# Shaping a Nanobody Against a Bacterial Transposase

Our target is a DDE-type integrase/transposase/recombinase from Bacilli, possibly just one domain of it, and our binder is a nanobody. Every structure and outcome here is a model's prediction, untested by experiment.

The target sequence: KKFKPGYSLSDHINRKNLIQTEPTKKNKVWSTDITYIPTQQGRDYLSTIMDRYTKKVIAWDLGKRMTVELVQKTLNKAIKSQDYPEAVILHSDQGSQYTSLEYEELLKYYGMTHSFSR

The starting nanobody: QVQLQESGGGLVQPGGSLRLSCAASGSESRITFMGWYRQDPGKGRELVALIILGGSTIYAGSVKGRFTISRDNAKNTVYLEMSSLKPEDTAVYYCNAIRKTGFLDQKFFWGQGTQVTVSS

Backbone model:
Amino acid sequence: KKFKPGYSLSDHINRKNLIQTEPTKKNKVWSTDITYIPTQQGRDYLSTIMDRYTKKVIAWDLGKRMTVELVQKTLNKAIKSQDYPEAVILHSDQGSQYTSLEYEELLKYYGMTHSFSR
Amino acid sequence: QVQLQESGGGLVQPGGSLRLSCAASGSESRITFMGWYRQDPGKGRELVALIILGGSTIYAGSVKGRFTISRDNAKNTVYLEMSSLKPEDTAVYYCNAIRKTGFLDQKFFWGQGTQVTVSS
Repeated sequence: KKFKPGYSLSDHINRKNLIQTEPTKKNKVWSTDITYIPTQQGRDYLSTIMDRYTKKVIAWDLGKRMTVELVQKTLNKAIKSQDYPEAVILHSDQGSQYTSLEYEELLKYYGMTHSFSR
Repeated sequence: QVQLQESGGGLVQPGGSLRLSCAASGSESRITFMGWYRQDPGKGRELVALIILGGSTIYAGSVKGRFTISRDNAKNTVYLEMSSLKPEDTAVYYCNAIRKTGFLDQKFFWGQGTQVTVSS
């Protein structure tokens, strides 16, 4: 049986691409993505956050699984490395780790807005 | 298709240095990551170093501070400068390239490997 209807109804409605033009200074728009990396045991997952103005990766982390914790850790590192900037837009794909309530709560805590690619 | 050719391996004494090169040819568009892995016989490949489009680098803990990865985009070549080499660095070293075309949509390309032997 399906889980409660409220989860499925709210997950889809507000996921928009908010990036109309490229940013004109650092710490305005960050992109995040996951890349899998081959290893002896199969693969690891590399989580990255990149500043769309500077084109530099400002934080990364490796994990054995593609989890919310991995992407939260990467976000925390990025925020700290940039000395807690305000009003950053985070752009991601719609993978479940980025659409989770835990990740959205962390973005809200940092005052960030979430932009999604299709 | 991307073709990768490694060179620069060889025999070196402990404490010595080597420079590995990896020349890329073929269709290289959207190569997002290039890097080096190494492999002991009978074991899987382990990541040594990775360079990301834009210049950011990642190193395995066992080589950080001793190895430096760099990329020459004009020559489509990635390098691994290895210094303070130890017997445990002995392995076949493989160049790797990753093409990303979407979320979790990626292909891997591997060279044929170059042997590095560090022995007293």

We number sequentially along each chain, without an antibody numbering scheme.

At the start, the binder's CDR3 lies along the target strand running from Asp33 to Pro38 and reaches over to the loop around Asp93. CDR2 rests on target Leu46, Val57 and Trp60, and CDR1 touches target Thr35 and Leu46. The framework joins in at target Ile37, Pro38 and Gln40.

Each design mutates the best binder so far, which we call the template, and is compared with it. Mutations carry forward only when the template is replaced.

## 1. Phe33 to Tyr, Phe108 to Tyr

Following Phe33 to Tyr in CDR1 and Phe108 to Tyr in CDR3, predicted binding is essentially unaltered. Tyr33 keeps the packing on target Thr35 and Leu46 and adds a hydrogen bond to Thr35. Tyr108 stays on target Pro38, trading packing on Tyr36 for a bond to its backbone. New hydrogen bonds need not pay, perhaps because the hydroxyls give up water to form them.

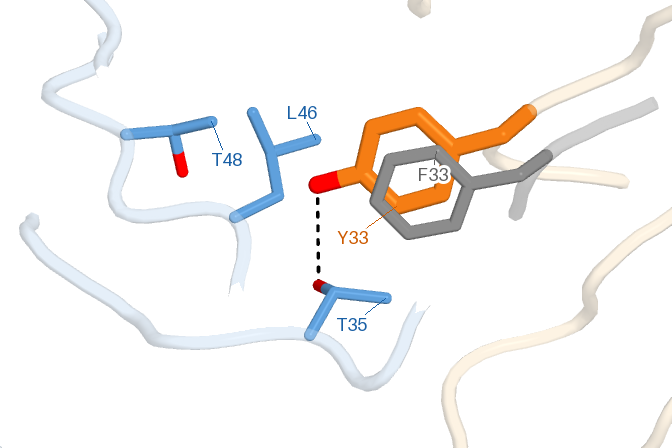
Phe33 to Tyr beside target Thr35, Leu46 and Thr48, with the old side chain gray, the new one orange and the target blue. Throughout, dashed lines are the polar contacts of just the one model drawn; a bond that most other predictions lack is treated as absent in the text.

## 2. Ile52 to Leu, Leu53 to Ala

Now a note on Ile52 to Leu with Leu53 to Ala, both in CDR2: predicted binding goes up. Leu52 keeps the contact with target Val57 and also reaches Trp60. Leu53 only grazed target Lys55, whereas Ala53 makes a backbone-to-backbone hydrogen bond with Val57. The loop seems to settle closer, though we cannot divide the credit. This becomes the template.

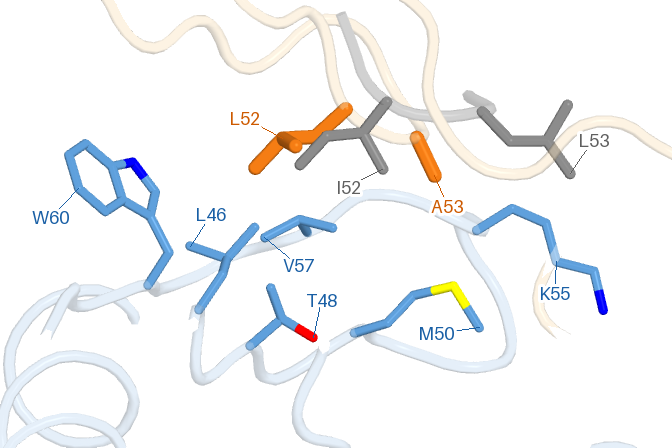
Ile52 to Leu and Leu53 to Ala near target Lys55, Val57 and Trp60.

## 3. Phe103 to Tyr, Leu104 to Thr

The form with Phe103 to Tyr and Leu104 to Thr, both in CDR3, is predicted to grip less tightly. The ring at 103 stays on target Asp93 but exchanges Gly95 for Ser117. Leu104 packed on target Ile34, Tyr36 and Met66, while the small, polar threonine finds no lasting partner. That lost hydrophobic contact may contribute.

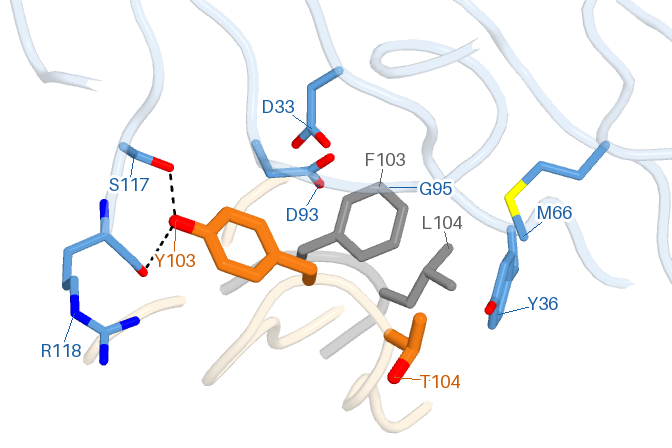
Phe103 to Tyr and Leu104 to Thr near target Tyr36, Met66, Asp93, Gly95 and Ser117.

## 4. Lys100 to Phe

With Lys100 to Phe in CDR3, the binder may well bind far less avidly, according to the model. The lysine formed a salt bridge with target Asp33, hydrogen-bonded to the Ile34 backbone and packed on Thr35. Phenylalanine can supply neither polar interaction, and the binder can no longer be placed with confidence.

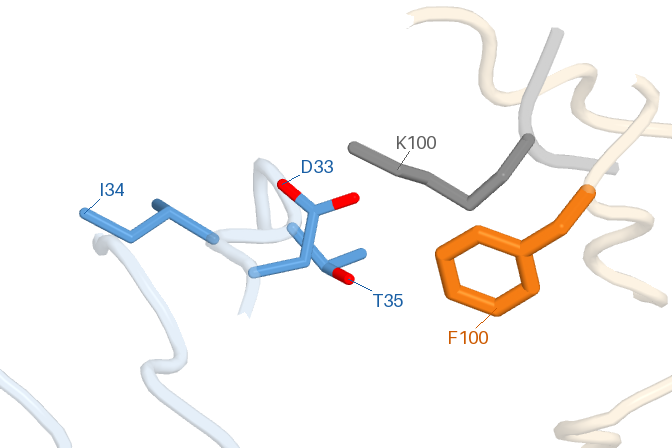
Lys100 to Phe with target Asp33, Ile34 and Thr35.

## 5. Phe103 to Arg

Following Phe103 to Arg, computed binding is reduced. Arginine gains a salt bridge to target Asp93 and a hydrogen bond to Gln97, but gives up the packing on Gly95. Apparently these polar contacts do not make up for the phenyl ring.

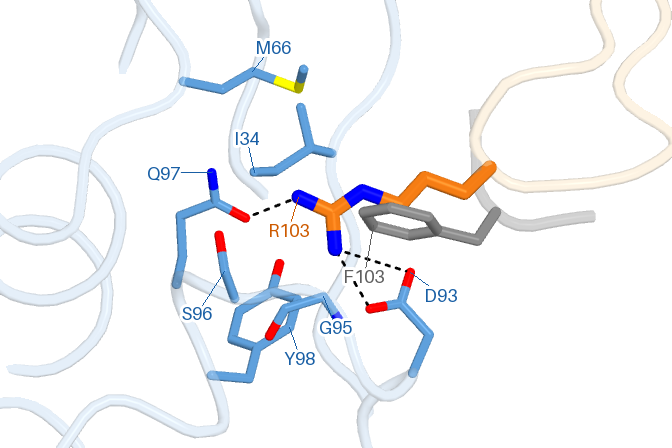
Phe103 to Arg with target Asp93, Gly95 and Gln97.

## 6. Lys100 to Arg

A note on Lys100 to Arg: predicted binding goes down sharply. The salt bridge to target Asp33 survives, but the bond to the Ile34 backbone and the packing on Thr35 disappear. Binder Leu52 also loses target Trp60. So charge alone is insufficient, and lysine's compact tip probably fits where the broad guanidinium cannot.

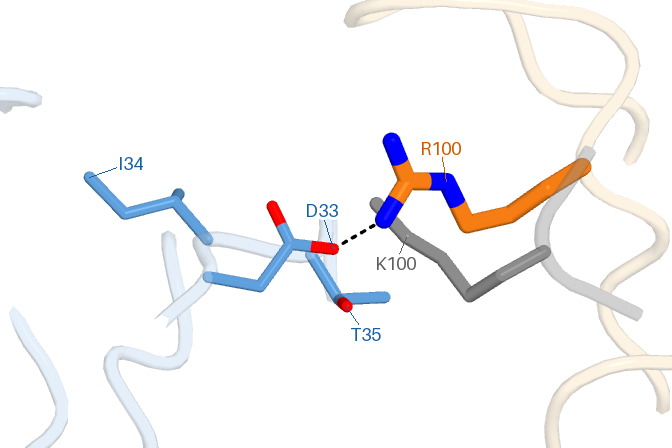
Lys100 to Arg with target Asp33, Ile34 and Thr35.

## 7. Gly54 to Asn, Gln106 to Val

The form carrying Gly54 to Asn in CDR2 and Gln106 to Val in CDR3 grips far less tightly in the model. Position 54 hardly meets the target either way. Valine still packs on target Tyr36, but lacks the amide that bonded to its backbone. Elsewhere, the binder gains contacts at target Ile37 and Pro38, while Leu52 leaves target Val57 and Trp60, suggesting a shifted pose.

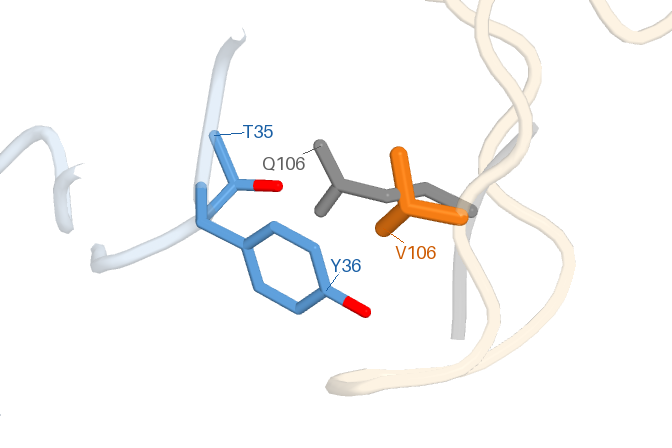
Gln106 to Val with target Thr35 and Tyr36, the old binder laid onto the new pose.

## 8. Leu50 to Phe, Leu104 to Phe

With Leu50 to Phe in CDR2 and Leu104 to Phe, we expect less avid binding. Phe50 packs on target Ile37, which leucine only brushed. But Phe104 merely skims target Tyr36, losing Ile34 and Met66, and binder Ala53 loses its bond to target Val57. The added bulk may disturb the fit of both loops.

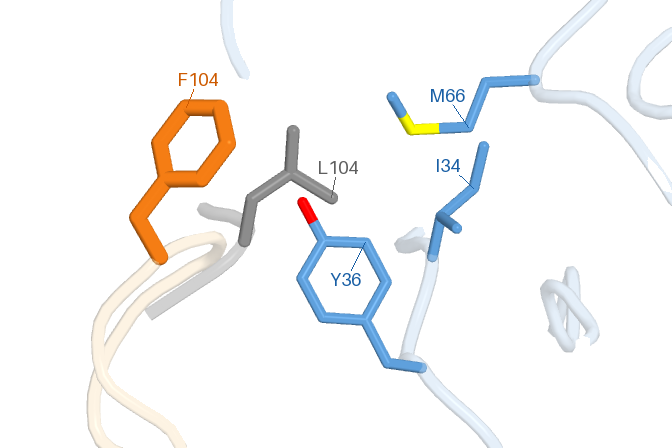
Leu104 to Phe with target Ile34, Tyr36 and Met66.

## 9. Phe33 to Gly, Leu104 to Ile

Following Phe33 to Gly and Leu104 to Ile, predicted binding is greatly reduced, and no reliable pose emerges. Glycine removes the side chain that covered target Thr35 and Leu46. Isoleucine moves the branch point in the side chain that lay on target Ile34, Tyr36 and Met66. Either could be responsible.

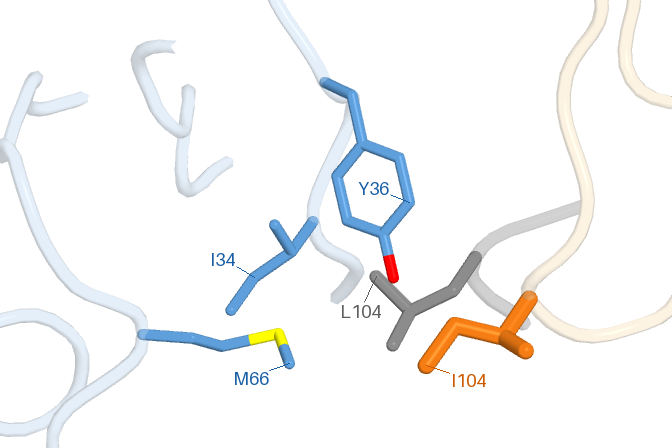
Leu104 to Ile with target Ile34, Tyr36 and Met66.

## 10. Phe103 to Leu, Phe108 to Ile

A note on Phe103 to Leu with Phe108 to Ile: modelled binding goes down. Leu103 holds target Asp93 but loses Gly95, and Ile108 holds target Pro38 but loses Tyr36. All three replacements at 103 have now lost the Gly95 contact, hinting that a plain phenyl ring suits this loop, although only arginine was tried alone.

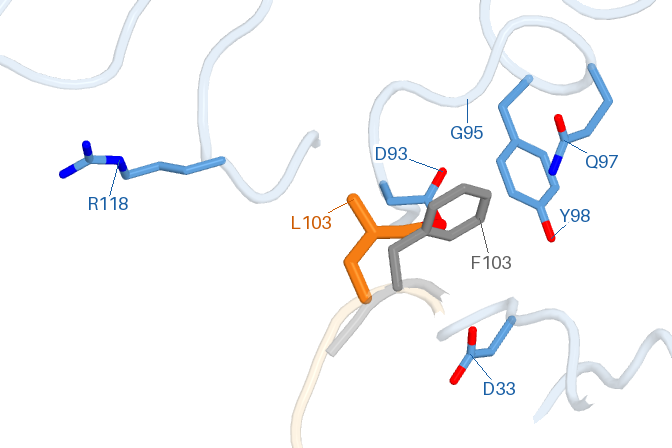
Phe103 to Leu with target Asp93, Gly95 and Tyr98.

## 11. Ala53 to Val, Ile98 to Gln

The form with Ala53 to Val and, in CDR3, Ile98 to Gln is predicted to grip far less tightly. Val53 loses the backbone bond to target Val57. Polar Gln98 only brushes target Thr35, where isoleucine packed, and binder Lys100 slips off that threonine too. Both loops lose contacts, so we cannot single out either mutation.

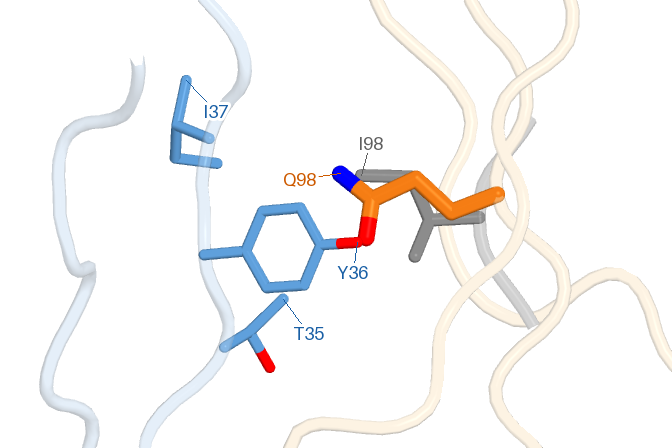
Ile98 to Gln with target Thr35, Tyr36 and Ile37.

## 12. Gly54 to Leu

With Gly54 to Leu, the binder may well bind less avidly, the model suggests. Leucine packs on target Lys55, which glycine scarcely reached, but neighbouring Ala53 loses its bond to target Val57. Together with the asparagine design, this suggests that the turn fits best with no side chain here.

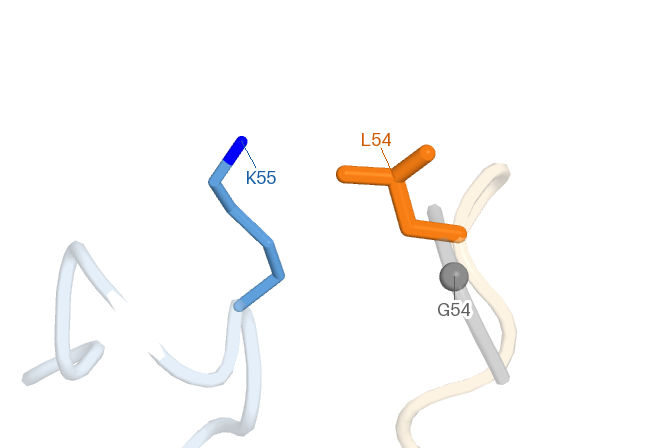
Gly54 to Leu with target Lys55, the old binder laid onto the new pose.

## 13. Gln106 to His

Following Gln106 to His, computed binding is much reduced. Histidine stays on target Thr35 but loses both the packing on Tyr36 and the bond to its backbone. Binder Lys100 also lets go of target Ile34 and Thr35. Like valine, histidine fails to replace glutamine's hydrogen bond, which probably helps align CDR3 with the strand.

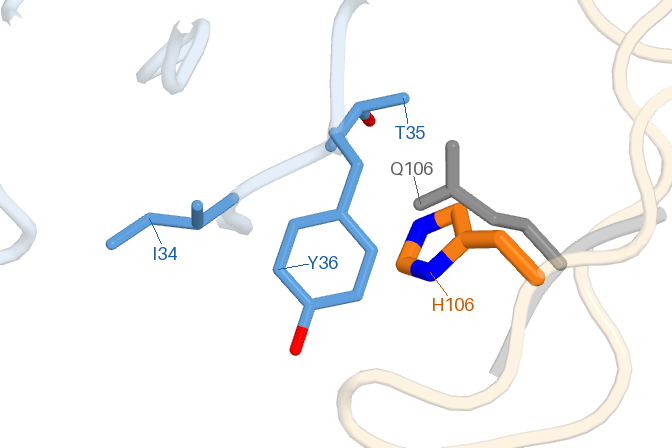
Gln106 to His with target Ile34, Thr35 and Tyr36.

## 14. Ser56 to Thr

A note on Ser56 to Thr in CDR2: predicted binding goes up markedly. Threonine keeps serine's hydrogen bond to the backbone of target Val57 and adds packing on that residue. Binder Gly54 also gains a backbone-to-backbone bond with target Lys55. One extra methyl seems to steady the whole turn, and this is our new template.

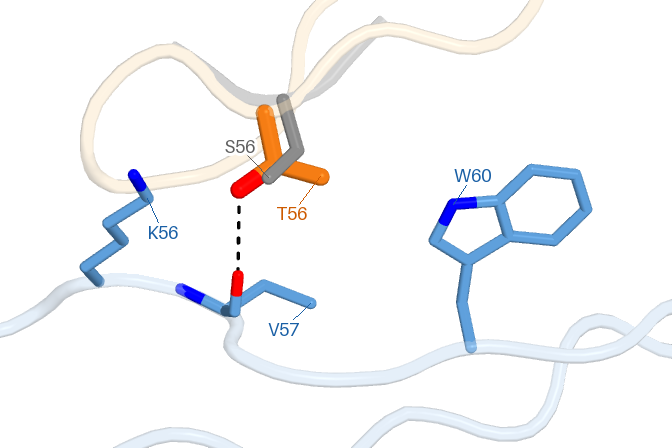
Ser56 to Thr with target Lys56, Val57 and Trp60.

## 15. Phe33 to Ile, Phe108 to Met

The form with Phe33 to Ile and Phe108 to Met is predicted to grip more tightly. Ile33 keeps target Thr35 but loses Leu46, and Met108 keeps target Pro38 but loses Tyr36. Binder Lys100 and Gln106 also stop packing on target Thr35. The contacts do not explain the gain, but neither position seems to require a ring. This becomes the template.

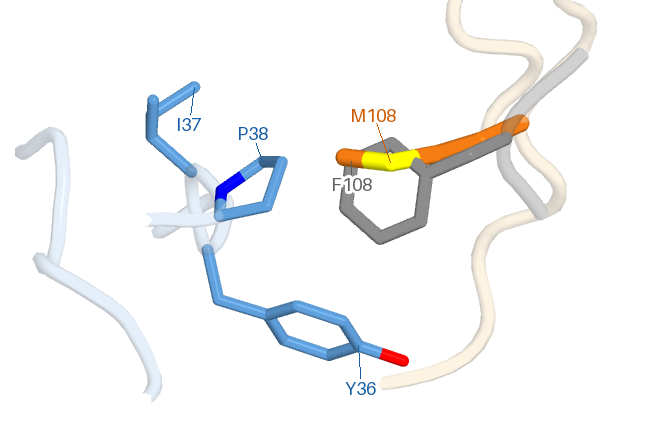
Phe108 to Met with target Tyr36, Ile37 and Pro38.

## 16. Glu28 to Thr

With Glu28 to Thr in CDR1, we expect the binder to bind much as before. Neither side chain makes steady contact with the target, which probably explains why removing the charge matters so little.

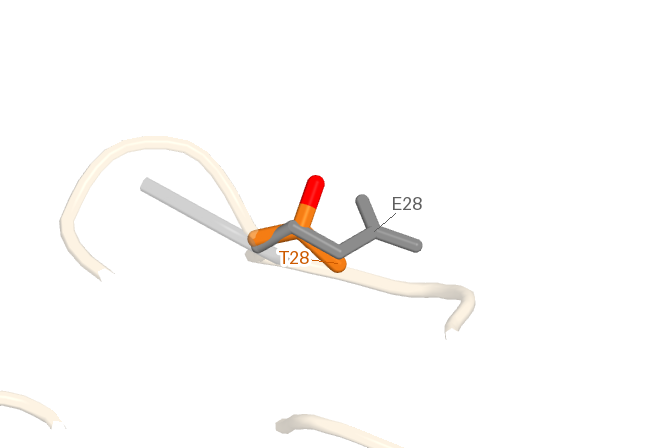
Glu28 to Thr, with no target residue close enough to draw.

## 17. Thr56 to Ile, Ile58 to Thr

Following Thr56 to Ile and Ile58 to Thr, both in CDR2, predicted binding is greatly reduced. Ile56 still packs on target Val57 but has no hydroxyl for its backbone. Thr58 keeps target Trp60 and loses Leu46. The swap seems to put polar and hydrophobic groups each where the other is needed.

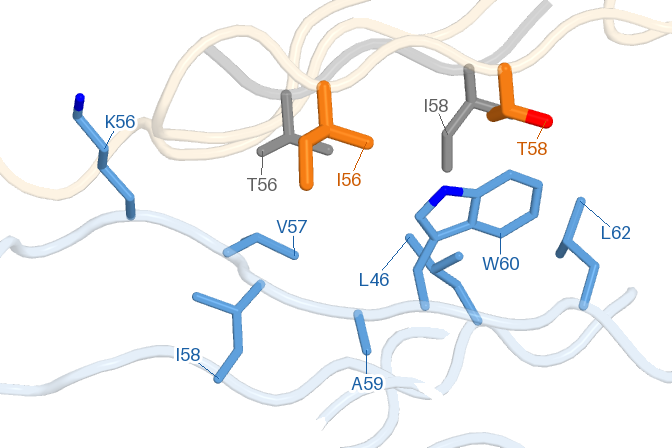
Thr56 to Ile and Ile58 to Thr near target Leu46, Val57 and Trp60.

## 18. Lys107 to Arg

A note on Lys107 to Arg in CDR3: modelled binding stays about where it was. Neither residue engages the target steadily. Compare position 100, where the same exchange breaks specific contacts.

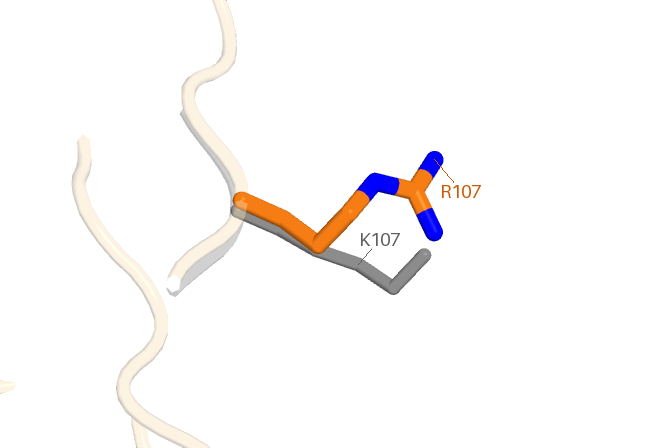
Lys107 to Arg, with no target residue near enough to show.

## 19. Ala53 to Ile

The Ala53 to Ile form grips less tightly in the model. Isoleucine only grazes target Met50, Lys55 and Val57, and the backbone bonds from binder positions 53 and 54 both vanish. Leucine and valine also lacked the bond to target Val57, so bulk here probably holds the two backbones apart.

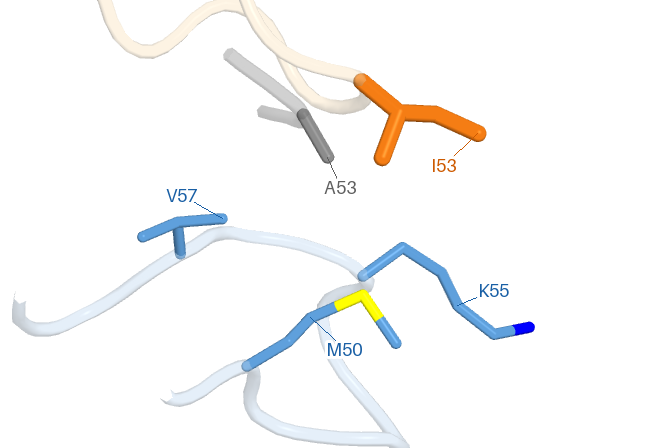
Ala53 to Ile with target Met50, Lys55 and Val57.

## What this target wants

The best binder is design 15, which carries Phe33 to Ile, Ile52 to Leu, Leu53 to Ala, Ser56 to Thr and Phe108 to Met. It is predicted to bind far better than the start, with a confidently modelled interface.

Its sequence: QVQLQESGGGLVQPGGSLRLSCAASGSESRITIMGWYRQDPGKGRELVALILAGGTTIYAGSVKGRFTISRDNAKNTVYLEMSSLKPEDTAVYYCNAIRKTGFLDQKMFWGQGTQVTVSS

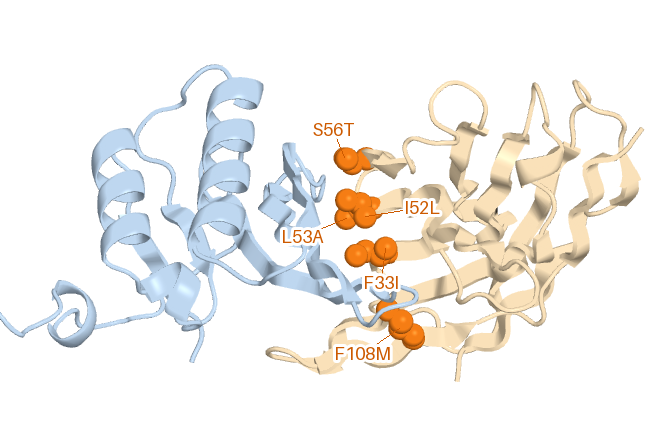
The final complex, with the target pale blue, the binder pale orange and the side chains that differ from the start as orange spheres.

In CDR3, the predictions favor precisely fitted polar side chains: Lys100 for target Asp33 and the Ile34 backbone, and Gln106 for the Tyr36 backbone. Around them they favor hydrophobic packing, with binder Ile33 and Ile98 on target Thr35, Phe103 on target Asp93, and Met108 joining framework Tyr37 and Trp110 on target Pro38. Leu104 seems worth keeping, though it was never changed alone and is not a clear contact in the final model.

In CDR2, they favor small Ala53 and Gly54, whose backbones pair with target Val57 and Lys55, and Thr56, which both bonds to and packs on Val57. Hydrophobic Leu52 and Ile58 cover target Leu46 and Trp60.

They argue against bulk at binder positions 53 and 54, against replacing Lys100, Phe103 or Gln106, and against trading a hydrogen bond to the target's backbone for a larger side chain.